# Edits to an antibody Fv against dTMP kinase from Pseudomonas putida

Target sequence: MHMPFISIEGIDGSGKSEQVKRLVDHLRALGLSVLQTKEPDGGHLGKEVRAILTHADRNLASAEQLLLVSAARYDHVKNVIRPALENGQWVILRSFR

Starting Fv, with each chain numbered sequentially: VH: QVQLVQSGAEVKKPGSSVKVSCKASGYTFTKYLMHWVRQAPGQGLEWIGYILLLYDITEYNQKFKDKATITADESTNTAYMELSSLRSEDTAVYYCARSRGALDYWGQGTLVTVSS VL: DIQMTQSPSTLSASVGDRVTITCSASSSIKRLHWYQQKPGKAPKLLIYTVSNLESGVPARFSGSGSGTEFTLTISSLQPDDFATYYCHQLYNLPPTFGQGTKVEVK

Backbone model:
């Protein structure tokens, strides 16, 4: 099933933030409901994962960091993105990788 | 002045397809949503889908996702809707309509009649 | 999907009457629009975003409401106002229309 969802990835030095802003502003100006969200802290668990990664990155193995990011992404999709789509909103996601 | 002019009425046999056009003028075609809405005889209005060319966006009512294909041609400012595998219950007037939040301009409608 | 339910489905009225049509949404919505349709014609936008009159629409038309309950009022019905009226939301996908209210001669 196609869903009203767009994910913008990559390093912002290429003007990605302005592109996201233009898209979101345009869709809203056309009278559409739009949720703008981002990784990793768009969901509840992601805020805690960000805190762990920011303060403990010297102490975590690469695999541990991947598992934490994956858990944050799962929580974000399950508890924020999917409910918004089911409620008829557009979702514009700024992905950090 | 905004105008939406649709192609003429069509009579089709079951199982065939039809492509309805909607030529827009008087505004920047790519920047607004162009909707397709149908109205079966004696019935209310039913949303089919929309296109927004600026971002190459097309959205469909789930009911019509395997029935309708919405396209547009920026060079001619024309939106199209193709209906496939026509059945008698597809008999309706099909409207194009522009939105800027509400459907502020409508085409005159195209009657598609599907009969054996 | 947000269902839009209009009341009444049919309304008999005389010229000069005050006419009120209601639209109930199955969940709270922020933007609701009203259209008028006469037989054999395309719908015409009357009111956008609850209460704003579209250009060229007579001042006898007004809209109000919030949350799940909205009304269209014609303060003094004119012969030109016998038509079918639809409420509509586009803010949440999929866009949905009310089933219509036919205003006819008493």
């Amino acid at each position: 099933m196609h869903m009203p969802f767009i994910s913008i990835e990559g390093i912002d030095g290429s003007g990605k933030s302005e592109q996201v802003k233009r898209l979101v502003d345009h869709l809203r100006a056309l009278g559409l409901s739009v949720l703008q969200t981002k990784e990793p802290d768009g969901g509840h668990l992601g805020k805690e994962v960000r805190a762990i990664l920011t303060h403990a990155d010297r102490n975590l193995a690469s695999a541990e960091q991947l598992l934490l990011v994956s858990a944050a992404r799962y929580d974000h999709v399950k508890n924020v993105i999917r409910p918004a789509l089911e409620n008829g909103q557009w979702v514009i996601l700024r992905s950090f990788r | 002045q905004v105008q939406l002019v649709q192609s003429g009425a069509e009579v089709k046999k079951p199982g065939s397809s039809v492509k309805v056009s909607c030529k827009a003028s008087g505004y920047t075609f790519t920047k607004y949503l162009m909707h397709w809405v149908r109205q079966a005889p004696g019935q209310g209005l039913e949303w089919i889908g929309y296109i927004l060319l600026l971002y190459d966006i097309t959205e469909y009512n789930q009911k019509f996702k395997d029935k309708a294909t919405i396209t547009a041609d920026e060079s001619t400012n024309t939106a199209y809707m193709e209906l496939s595998s026509l059945r008698s219950e597809d008999t309706a007037v099909y409207y194009c309509a522009r939105s800027r939040g509400a459907l502020d301009y409508w085409g005159q409608g195209t009657l598609v009649t599907v009969s054996s | 999907d947000i269902q839009m339910t209009q009341s009444p489905s049919t309304l008999s009225a005389s010229v000069g009457d005050r006419v009120t049509i209601t639209c109930s949404a199955s969940s709270s919505i922020k933007r609701l629009h009203w259209y008028q349709q006469k037989p054999g014609k395309a719908p015409k936008l009357l009111i956008y975003t609850v209460s704003n009159l579209e250009s060229g629409v007579p001042a006898r038309f007004s809209g109000s409401g919030s949350g799940t309950e909205f009304t269209l009022t014609i303060s003094s019905l004119q012969p030109d106002d016998f038509a079918t009226y639809y409420c509509h939301q586009l803010y949440n996908l999929p866009p949905t229309f009310g089933q219509g209210t036919k205003v006819e001669v008493k």

All structures and changes in binding described here were computed from modelled interfaces, and none was measured.

## Heavy-chain L33V

Heavy-chain L33V, in CDR-H1, was expected to reduce affinity sharply. The leucine had packed against target L30, at the end of a helix, and L32, in the following loop. With valine, the complex could not be modelled reliably. Valine is also hydrophobic but is shorter and branches closer to the backbone, so it may have been unable to reach this pair of leucines. The starting design was retained.

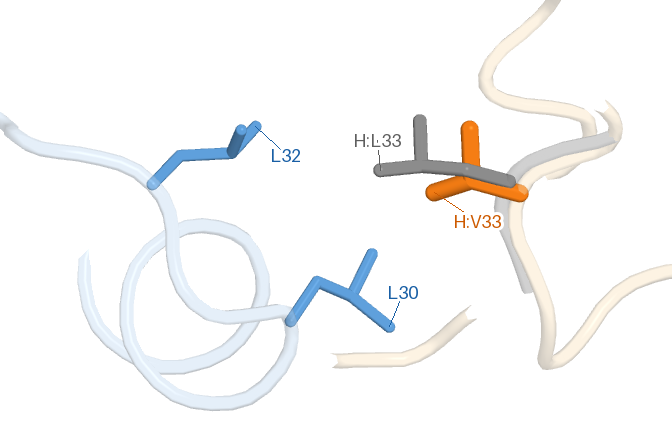
Heavy-chain L33V, laid onto the earlier pose, is shown beside target L30 and L32, with the old side chain gray, the new one orange and the target's residues blue. These views use one predicted model apiece and draw its polar contacts as dashes; the text counts only contacts that most of the models share.

## Heavy-chain T58I / light-chain N92M

Combining heavy-chain T58I with light-chain N92M improved predicted binding. In CDR-L3, the asparagine had formed a hydrogen bond to the backbone of target N87, whereas methionine lay against target S33, G88 and Q89. In CDR-H2, the threonine had made no consistent contact, and isoleucine only grazed target H2. The broader packing of methionine offered a plausible explanation, although neither edit was tried alone. Both were carried forward in what became the best design so far.

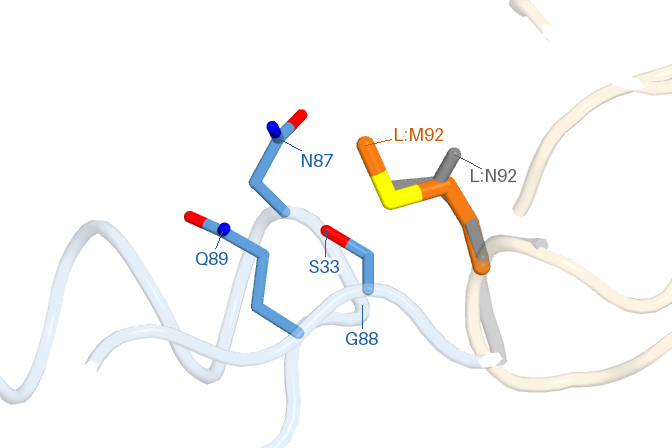
Light-chain N92M is shown with target S33, N87, G88 and Q89.

## Heavy-chain Y50E/L54P

The heavy-chain Y50E/L54P variant was expected to be a much weaker binder, and it yielded no dependable pose. Both edits lay in CDR-H2, where Y50 had packed against target L32 and hydrogen-bonded to target W90, and L54 had rested on target H26. Glutamate would bring a charge to a largely nonpolar surface, while proline could distort the loop. Either might have been responsible, and neither was kept.

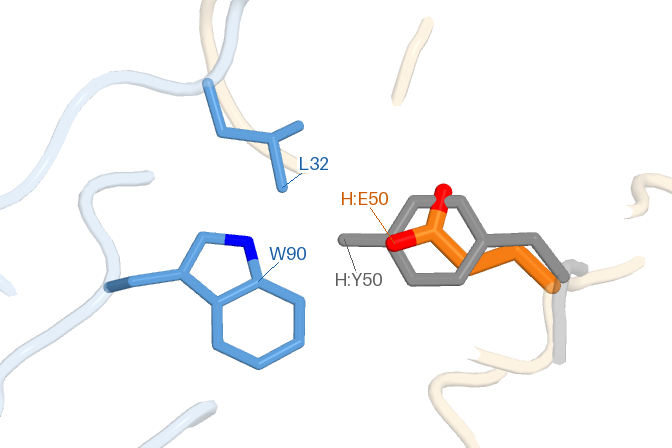
Heavy-chain Y50E is shown with target L32 and W90.

## Heavy-chain K31Q/I57T

Predicted binding was greatly reduced by heavy-chain K31Q/I57T. K31, in CDR-H1, had met target H26 through packing and a backbone hydrogen bond. I57, in CDR-H2, had covered target I6 and W90, both on strands. The variant's placement was too uncertain to reveal new contacts. A smaller, polar threonine would plausibly suit that hydrophobic patch less well, but its effect could not be separated from that of the glutamine, and the pair was discarded.

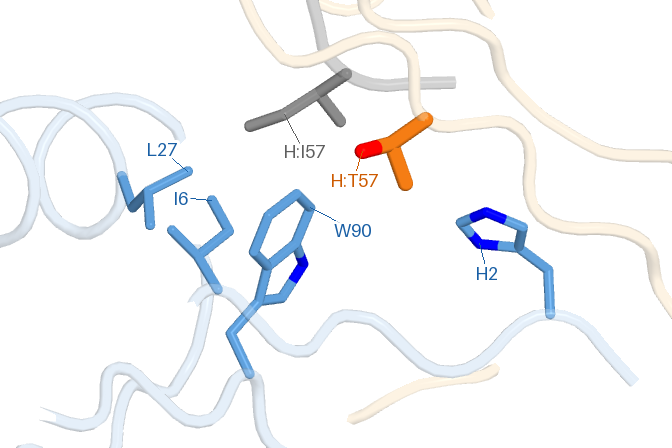
Heavy-chain I57T is shown with target H2, I6, L27 and W90.

## Heavy-chain G101S

With heavy-chain G101S, in CDR-H3, the modelled interaction became weaker. The glycine had made only slight contact with target L30, and serine formed a backbone-to-backbone hydrogen bond with it, but the pose shifted. Heavy-chain Y32 and R100 now packed on target L30, and light-chain Y91 hydrogen-bonded to the backbone of target N87. Meanwhile, heavy-chain L33 lost target L30 and L32, and heavy-chain Y50 lost its bond to target W90. Even a small side chain here appeared to displace more valuable contacts, so glycine was retained.

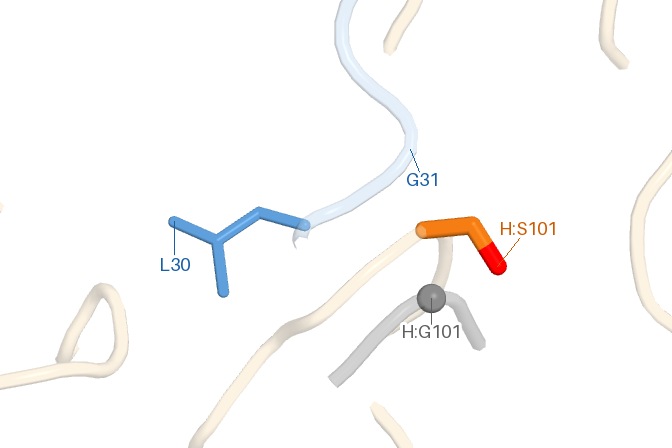
Heavy-chain G101S is shown with target L30 and G31.

## Heavy-chain K31V/G101W

Heavy-chain K31V/G101W was expected to lower affinity substantially. Valine preserved the lysine's packing and backbone hydrogen bond with target H26, while tryptophan packed on target G31 in place of glycine's light touch on L30. New packing joined heavy-chain Y50 to target W90, heavy-chain R100 to target L30, and light-chain L93 to target M3. However, heavy-chain E59 no longer packed on target W90, light-chain Y91 on target L32, or light-chain M92 on target Q89. Crowding by tryptophan would agree with the serine result, though valine could also have contributed. Neither edit was adopted.

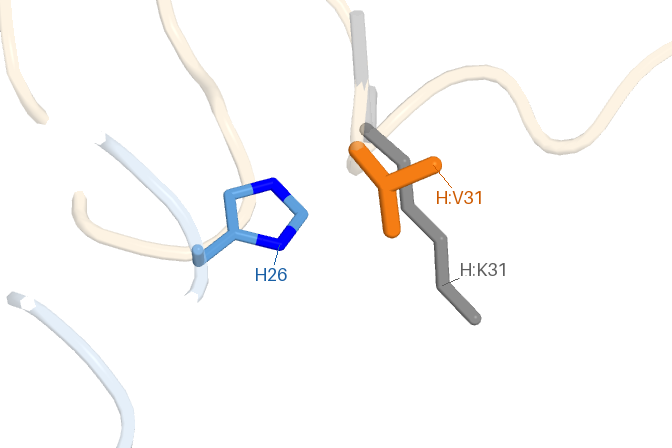
Heavy-chain K31V is shown with target H26.

## Heavy-chain E59R

The modelled interaction became far weaker with heavy-chain E59R. This CDR-H2 glutamate had hydrogen-bonded to target H2 and packed against target P4 and W90. No credible pose emerged with arginine, whose longer side chain and bulky, positively charged tip may have fitted poorly among those rings. The edit was rejected.

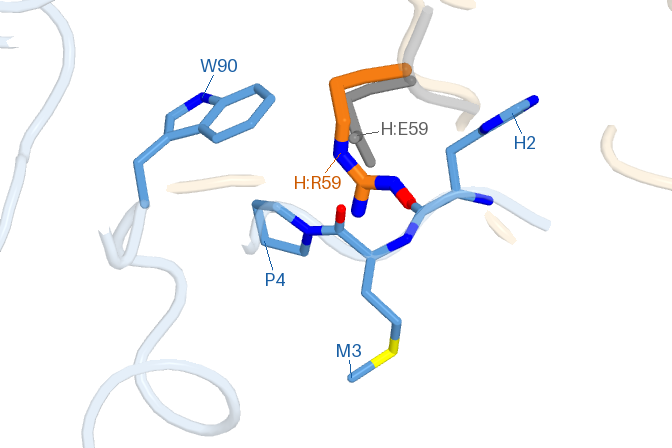
Heavy-chain E59R is shown with target H2, M3, P4 and W90.

## Light-chain Y91N

Light-chain Y91N, in CDR-L3, was expected to give a far weaker binder. The tyrosine had packed on target L32 and S33, with a backbone-to-backbone hydrogen bond to the latter. Asparagine merely brushed target M3, N87 and G88 in a shifted pose. Light-chain L93 gained packing on target M3 and a backbone bond with target M1, but light-chain M92 left target S33. Target W90 also lost its hydrogen bond with heavy-chain Y50 and its packing with heavy-chain E59. The aromatic ring therefore seemed to help position both chains, and it was kept.

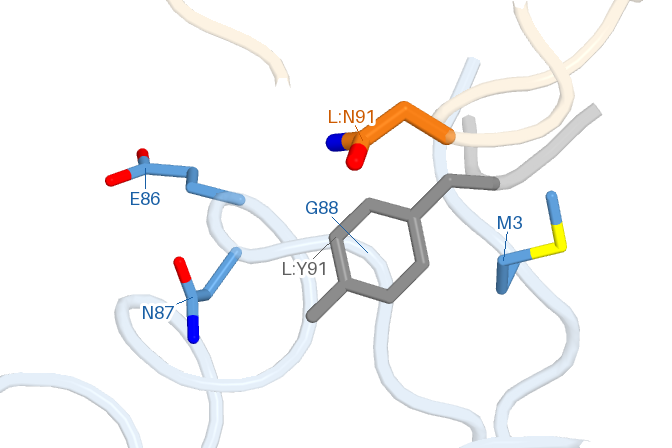
Light-chain Y91N is shown with target M3, E86, N87 and G88, with the old binder laid onto the new pose.

## Heavy-chain L54F

Predicted binding was reduced by heavy-chain L54F. Leucine had packed against H26 on the target helix, whereas phenylalanine scarcely reached it. Although larger, the flat, rigid ring apparently could not adopt an equally close fit, so leucine remained.

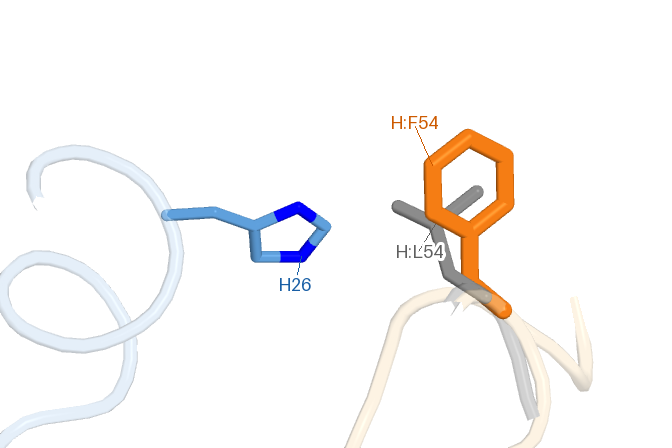
Heavy-chain L54F is shown with target H26.

## Heavy-chain L54N/E59A

Heavy-chain L54N/E59A was also expected to reduce affinity. Asparagine still packed on target H26, as leucine had, and heavy-chain I57 gained contact with target L27. Alanine, however, gave up the glutamate's hydrogen bond to target H2 and its packing on P4, and only skimmed W90. These losses suggested that position 59 needed a longer side chain, although the added polarity at position 54 may also have mattered. The best design so far was unchanged.

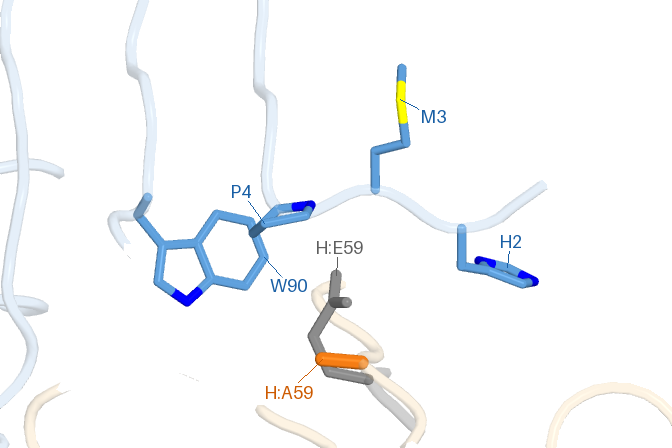
Heavy-chain E59A is shown with target H2, M3, P4 and W90.

## Light-chain M92F

Light-chain M92F was expected to enhance affinity. Phenylalanine packed against the same target loop residues as methionine, namely S33, G88 and Q89, so the identity of the contacts did not explain the gain. A broad, less flexible ring may have covered this surface more effectively. The variant became the best design so far, with heavy-chain I58 and light-chain F92 carried forward.

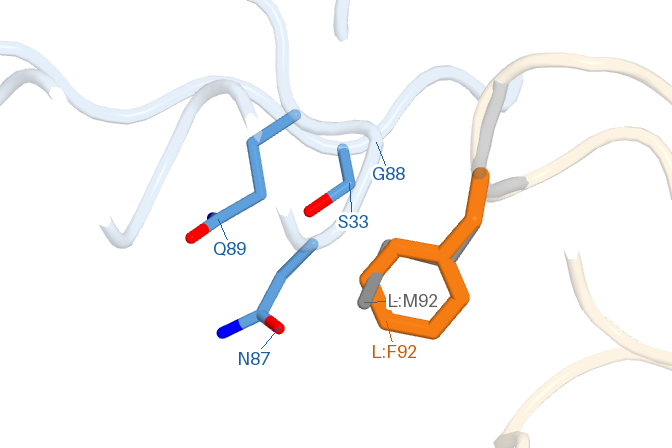
Light-chain M92F is shown with target S33, N87, G88 and Q89.

## Heavy-chain R100V

Heavy-chain R100V left predicted binding essentially unchanged. Arginine and valine at this CDR-H3 position both made only glancing contact with target A29 and L30. Their similar outcomes, despite differences in length and charge, suggested that the side chain contributed little. Arginine was retained.

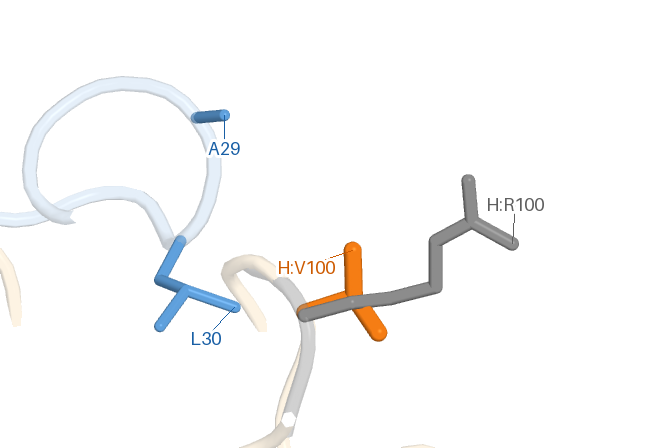
Heavy-chain R100V is shown with target A29 and L30.

## Light-chain L93H

The modelled interaction was about as strong with light-chain L93H, in CDR-L3, as without it. Histidine kept the leucine's packing on target P4 and G88, along with the backbone-to-backbone hydrogen bond to G88. It lost contact with target W90, and heavy-chain Y50 ceased to pack on target L32. The preserved contacts were apparently sufficient, but the edit offered no advantage and was set aside.

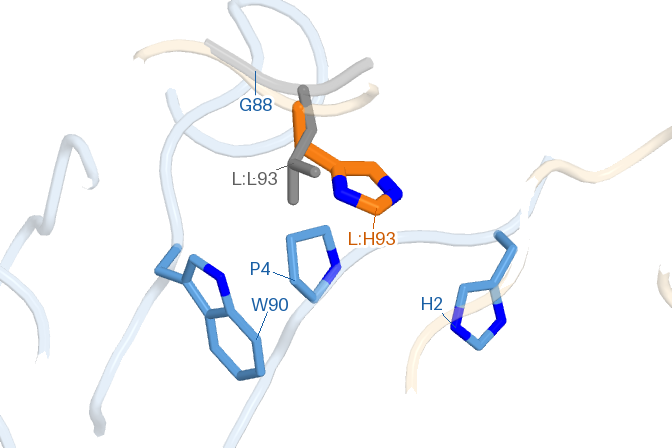
Light-chain L93H is shown with target H2, P4, G88 and W90.

## Light-chain R31Q

Light-chain R31Q, in CDR-L1, was expected to have little effect on affinity. Both side chains lay at the margin of the interface, just touching target G31, so the positive charge appeared dispensable. The edit was not carried forward.

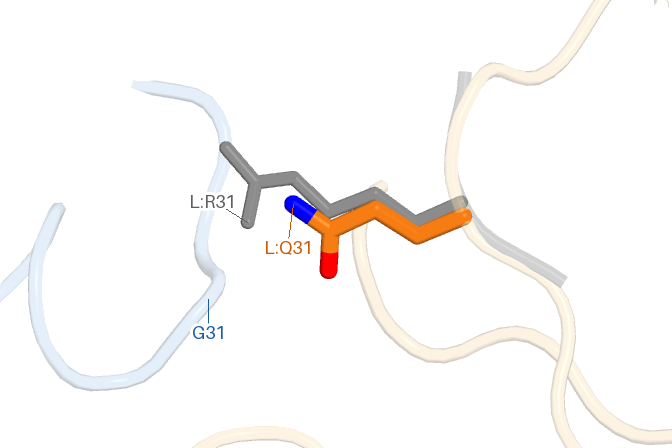
Light-chain R31Q is shown with target G31.

## Heavy-chain Y50V/Y55F

Predicted binding fell steeply with heavy-chain Y50V/Y55F. In CDR-H2, phenylalanine reproduced the packing of Y55 on target L23 and H26. Valine, by contrast, made no lasting contact, forfeiting the packing of Y50 on target L32 and its hydrogen bond to W90. Light-chain F92 also lost target Q89. The contacts pointed toward position 50, where valine lacked both reach and a hydroxyl group, but the paired edits left this unproven. Both tyrosines stayed.

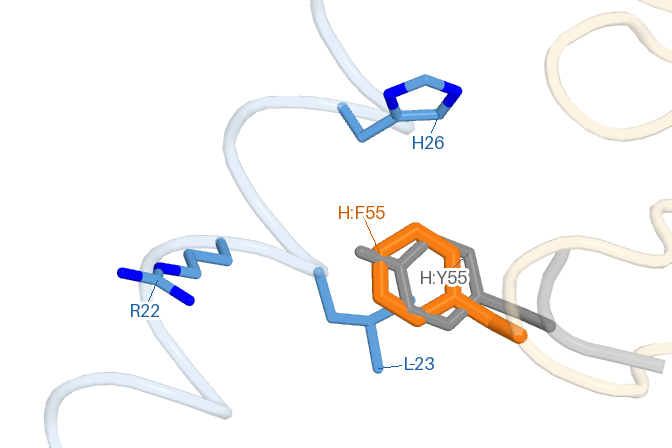
Heavy-chain Y55F is shown with target R22, L23 and H26.

## Heavy-chain Y55W

The heavy-chain Y55W variant was expected to be a considerably weaker binder. Tyrosine had lain against target L23 and H26. In a shifted pose, tryptophan instead packed on target L53, V69 and F96 and hydrogen-bonded to Q65, while light-chain L93 lost target W90. The larger ring may have fitted poorly at the original helix surface, and its new partners evidently did not compensate. Tyrosine was retained.

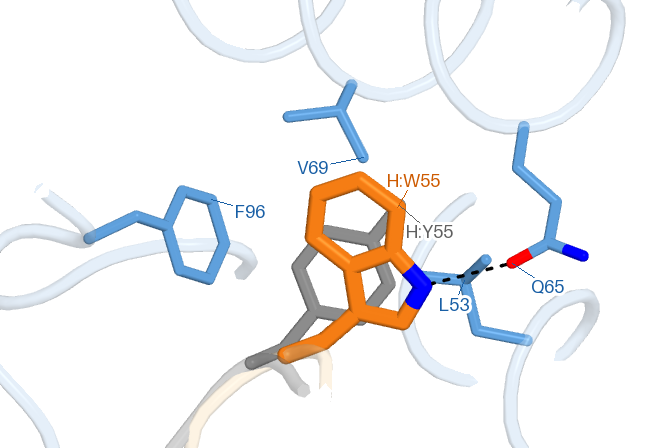
Heavy-chain Y55W is shown with target L53, Q65, V69 and F96, with the old binder laid onto the new pose.

## Heavy-chain E59M

With heavy-chain E59M, the modelled interaction became stronger. Methionine gave up the glutamate's hydrogen bond to target H2 but packed on H2 and M3 as well as P4 and W90. The neighboring heavy-chain I58 also gained a backbone hydrogen bond to target H2. Taken with the arginine and alanine variants, this suggested a preference for a long, flexible, uncharged side chain. The edit was carried forward into the new best design so far.

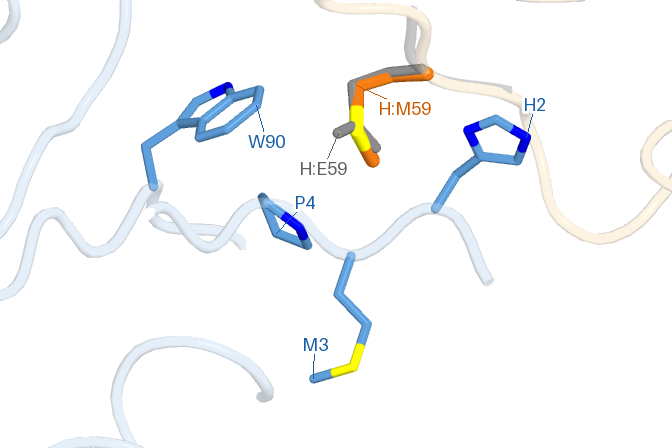
Heavy-chain E59M is shown with target H2, M3, P4 and W90.

## Heavy-chain L33Y

Heavy-chain L33Y was expected to reduce affinity severely. The leucine had packed against target L30 and L32, and with tyrosine no trustworthy pose was obtained. Since the smaller valine had also fared badly, this site probably demanded a close match in size and shape. The edit was discarded.

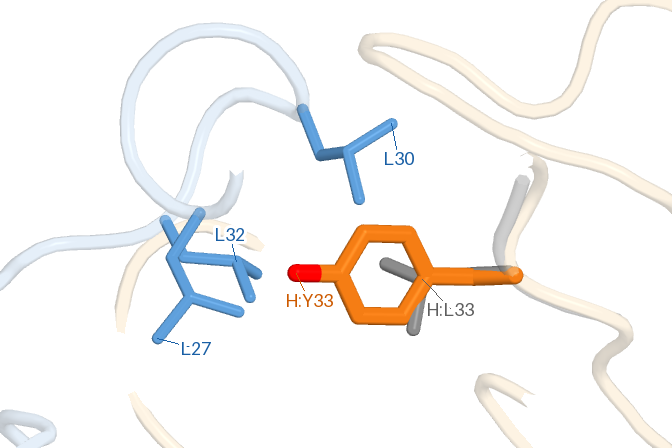
Heavy-chain L33Y, laid onto the earlier pose, is shown with target L27, L30 and L32.

## The resulting design

The best design overall carried heavy-chain T58I/E59M and light-chain N92F. It was expected to be a much stronger binder than the starting Fv, and its interface was modelled with confidence.

Final sequence: VH: QVQLVQSGAEVKKPGSSVKVSCKASGYTFTKYLMHWVRQAPGQGLEWIGYILLLYDIIMYNQKFKDKATITADESTNTAYMELSSLRSEDTAVYYCARSRGALDYWGQGTLVTVSS VL: DIQMTQSPSTLSASVGDRVTITCSASSSIKRLHWYQQKPGKAPKLLIYTVSNLESGVPARFSGSGSGTEFTLTISSLQPDDFATYYCHQLYFLPPTFGQGTKVEVK

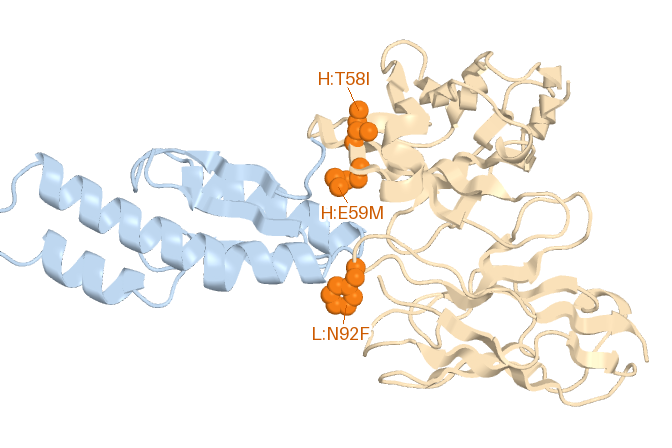
The whole final complex is shown with the target pale blue, the binder pale orange and the side chains that differ from the start as orange spheres.

## What the predictions favored for this target

The predictions favored close, mainly nonpolar packing supported by backbone hydrogen bonds. Around target L30 and L32, they favored leucine at heavy-chain 33 and glycine at heavy-chain 101, whose backbone bonded to target L30 in the final model. Heavy-chain L52 also packed there but was never varied. Along target L23 and H26, leucine at heavy-chain 54 and tyrosine at heavy-chain 55 were preferred to larger replacements, with heavy-chain K31 adding a backbone bond.

Around target W90, the favored arrangement combined a hydrogen-bonding tyrosine at heavy-chain 50 with a hydrophobic isoleucine at heavy-chain 57, although both were changed only in paired edits. Methionine at heavy-chain 59 linked this patch to the target's N-terminal residues, where heavy-chain I58 and Y60 also met target H2. Against the target loops containing S33 and G88, the predictions favored aromatic side chains at light-chain 91 and 92, and accepted leucine or histidine at light-chain 93. Heavy-chain 100 and light-chain 31 tolerated the loss of arginine without benefit.

The predictions argued against resizing heavy-chain L33, adding a side chain at heavy-chain 101, placing bulkier rings at heavy-chain 54 or 55, putting arginine at heavy-chain 59, or removing the ring of light-chain Y91. New contacts that came with a shifted pose did not improve predicted binding, whereas fuller packing within the existing pose generally did.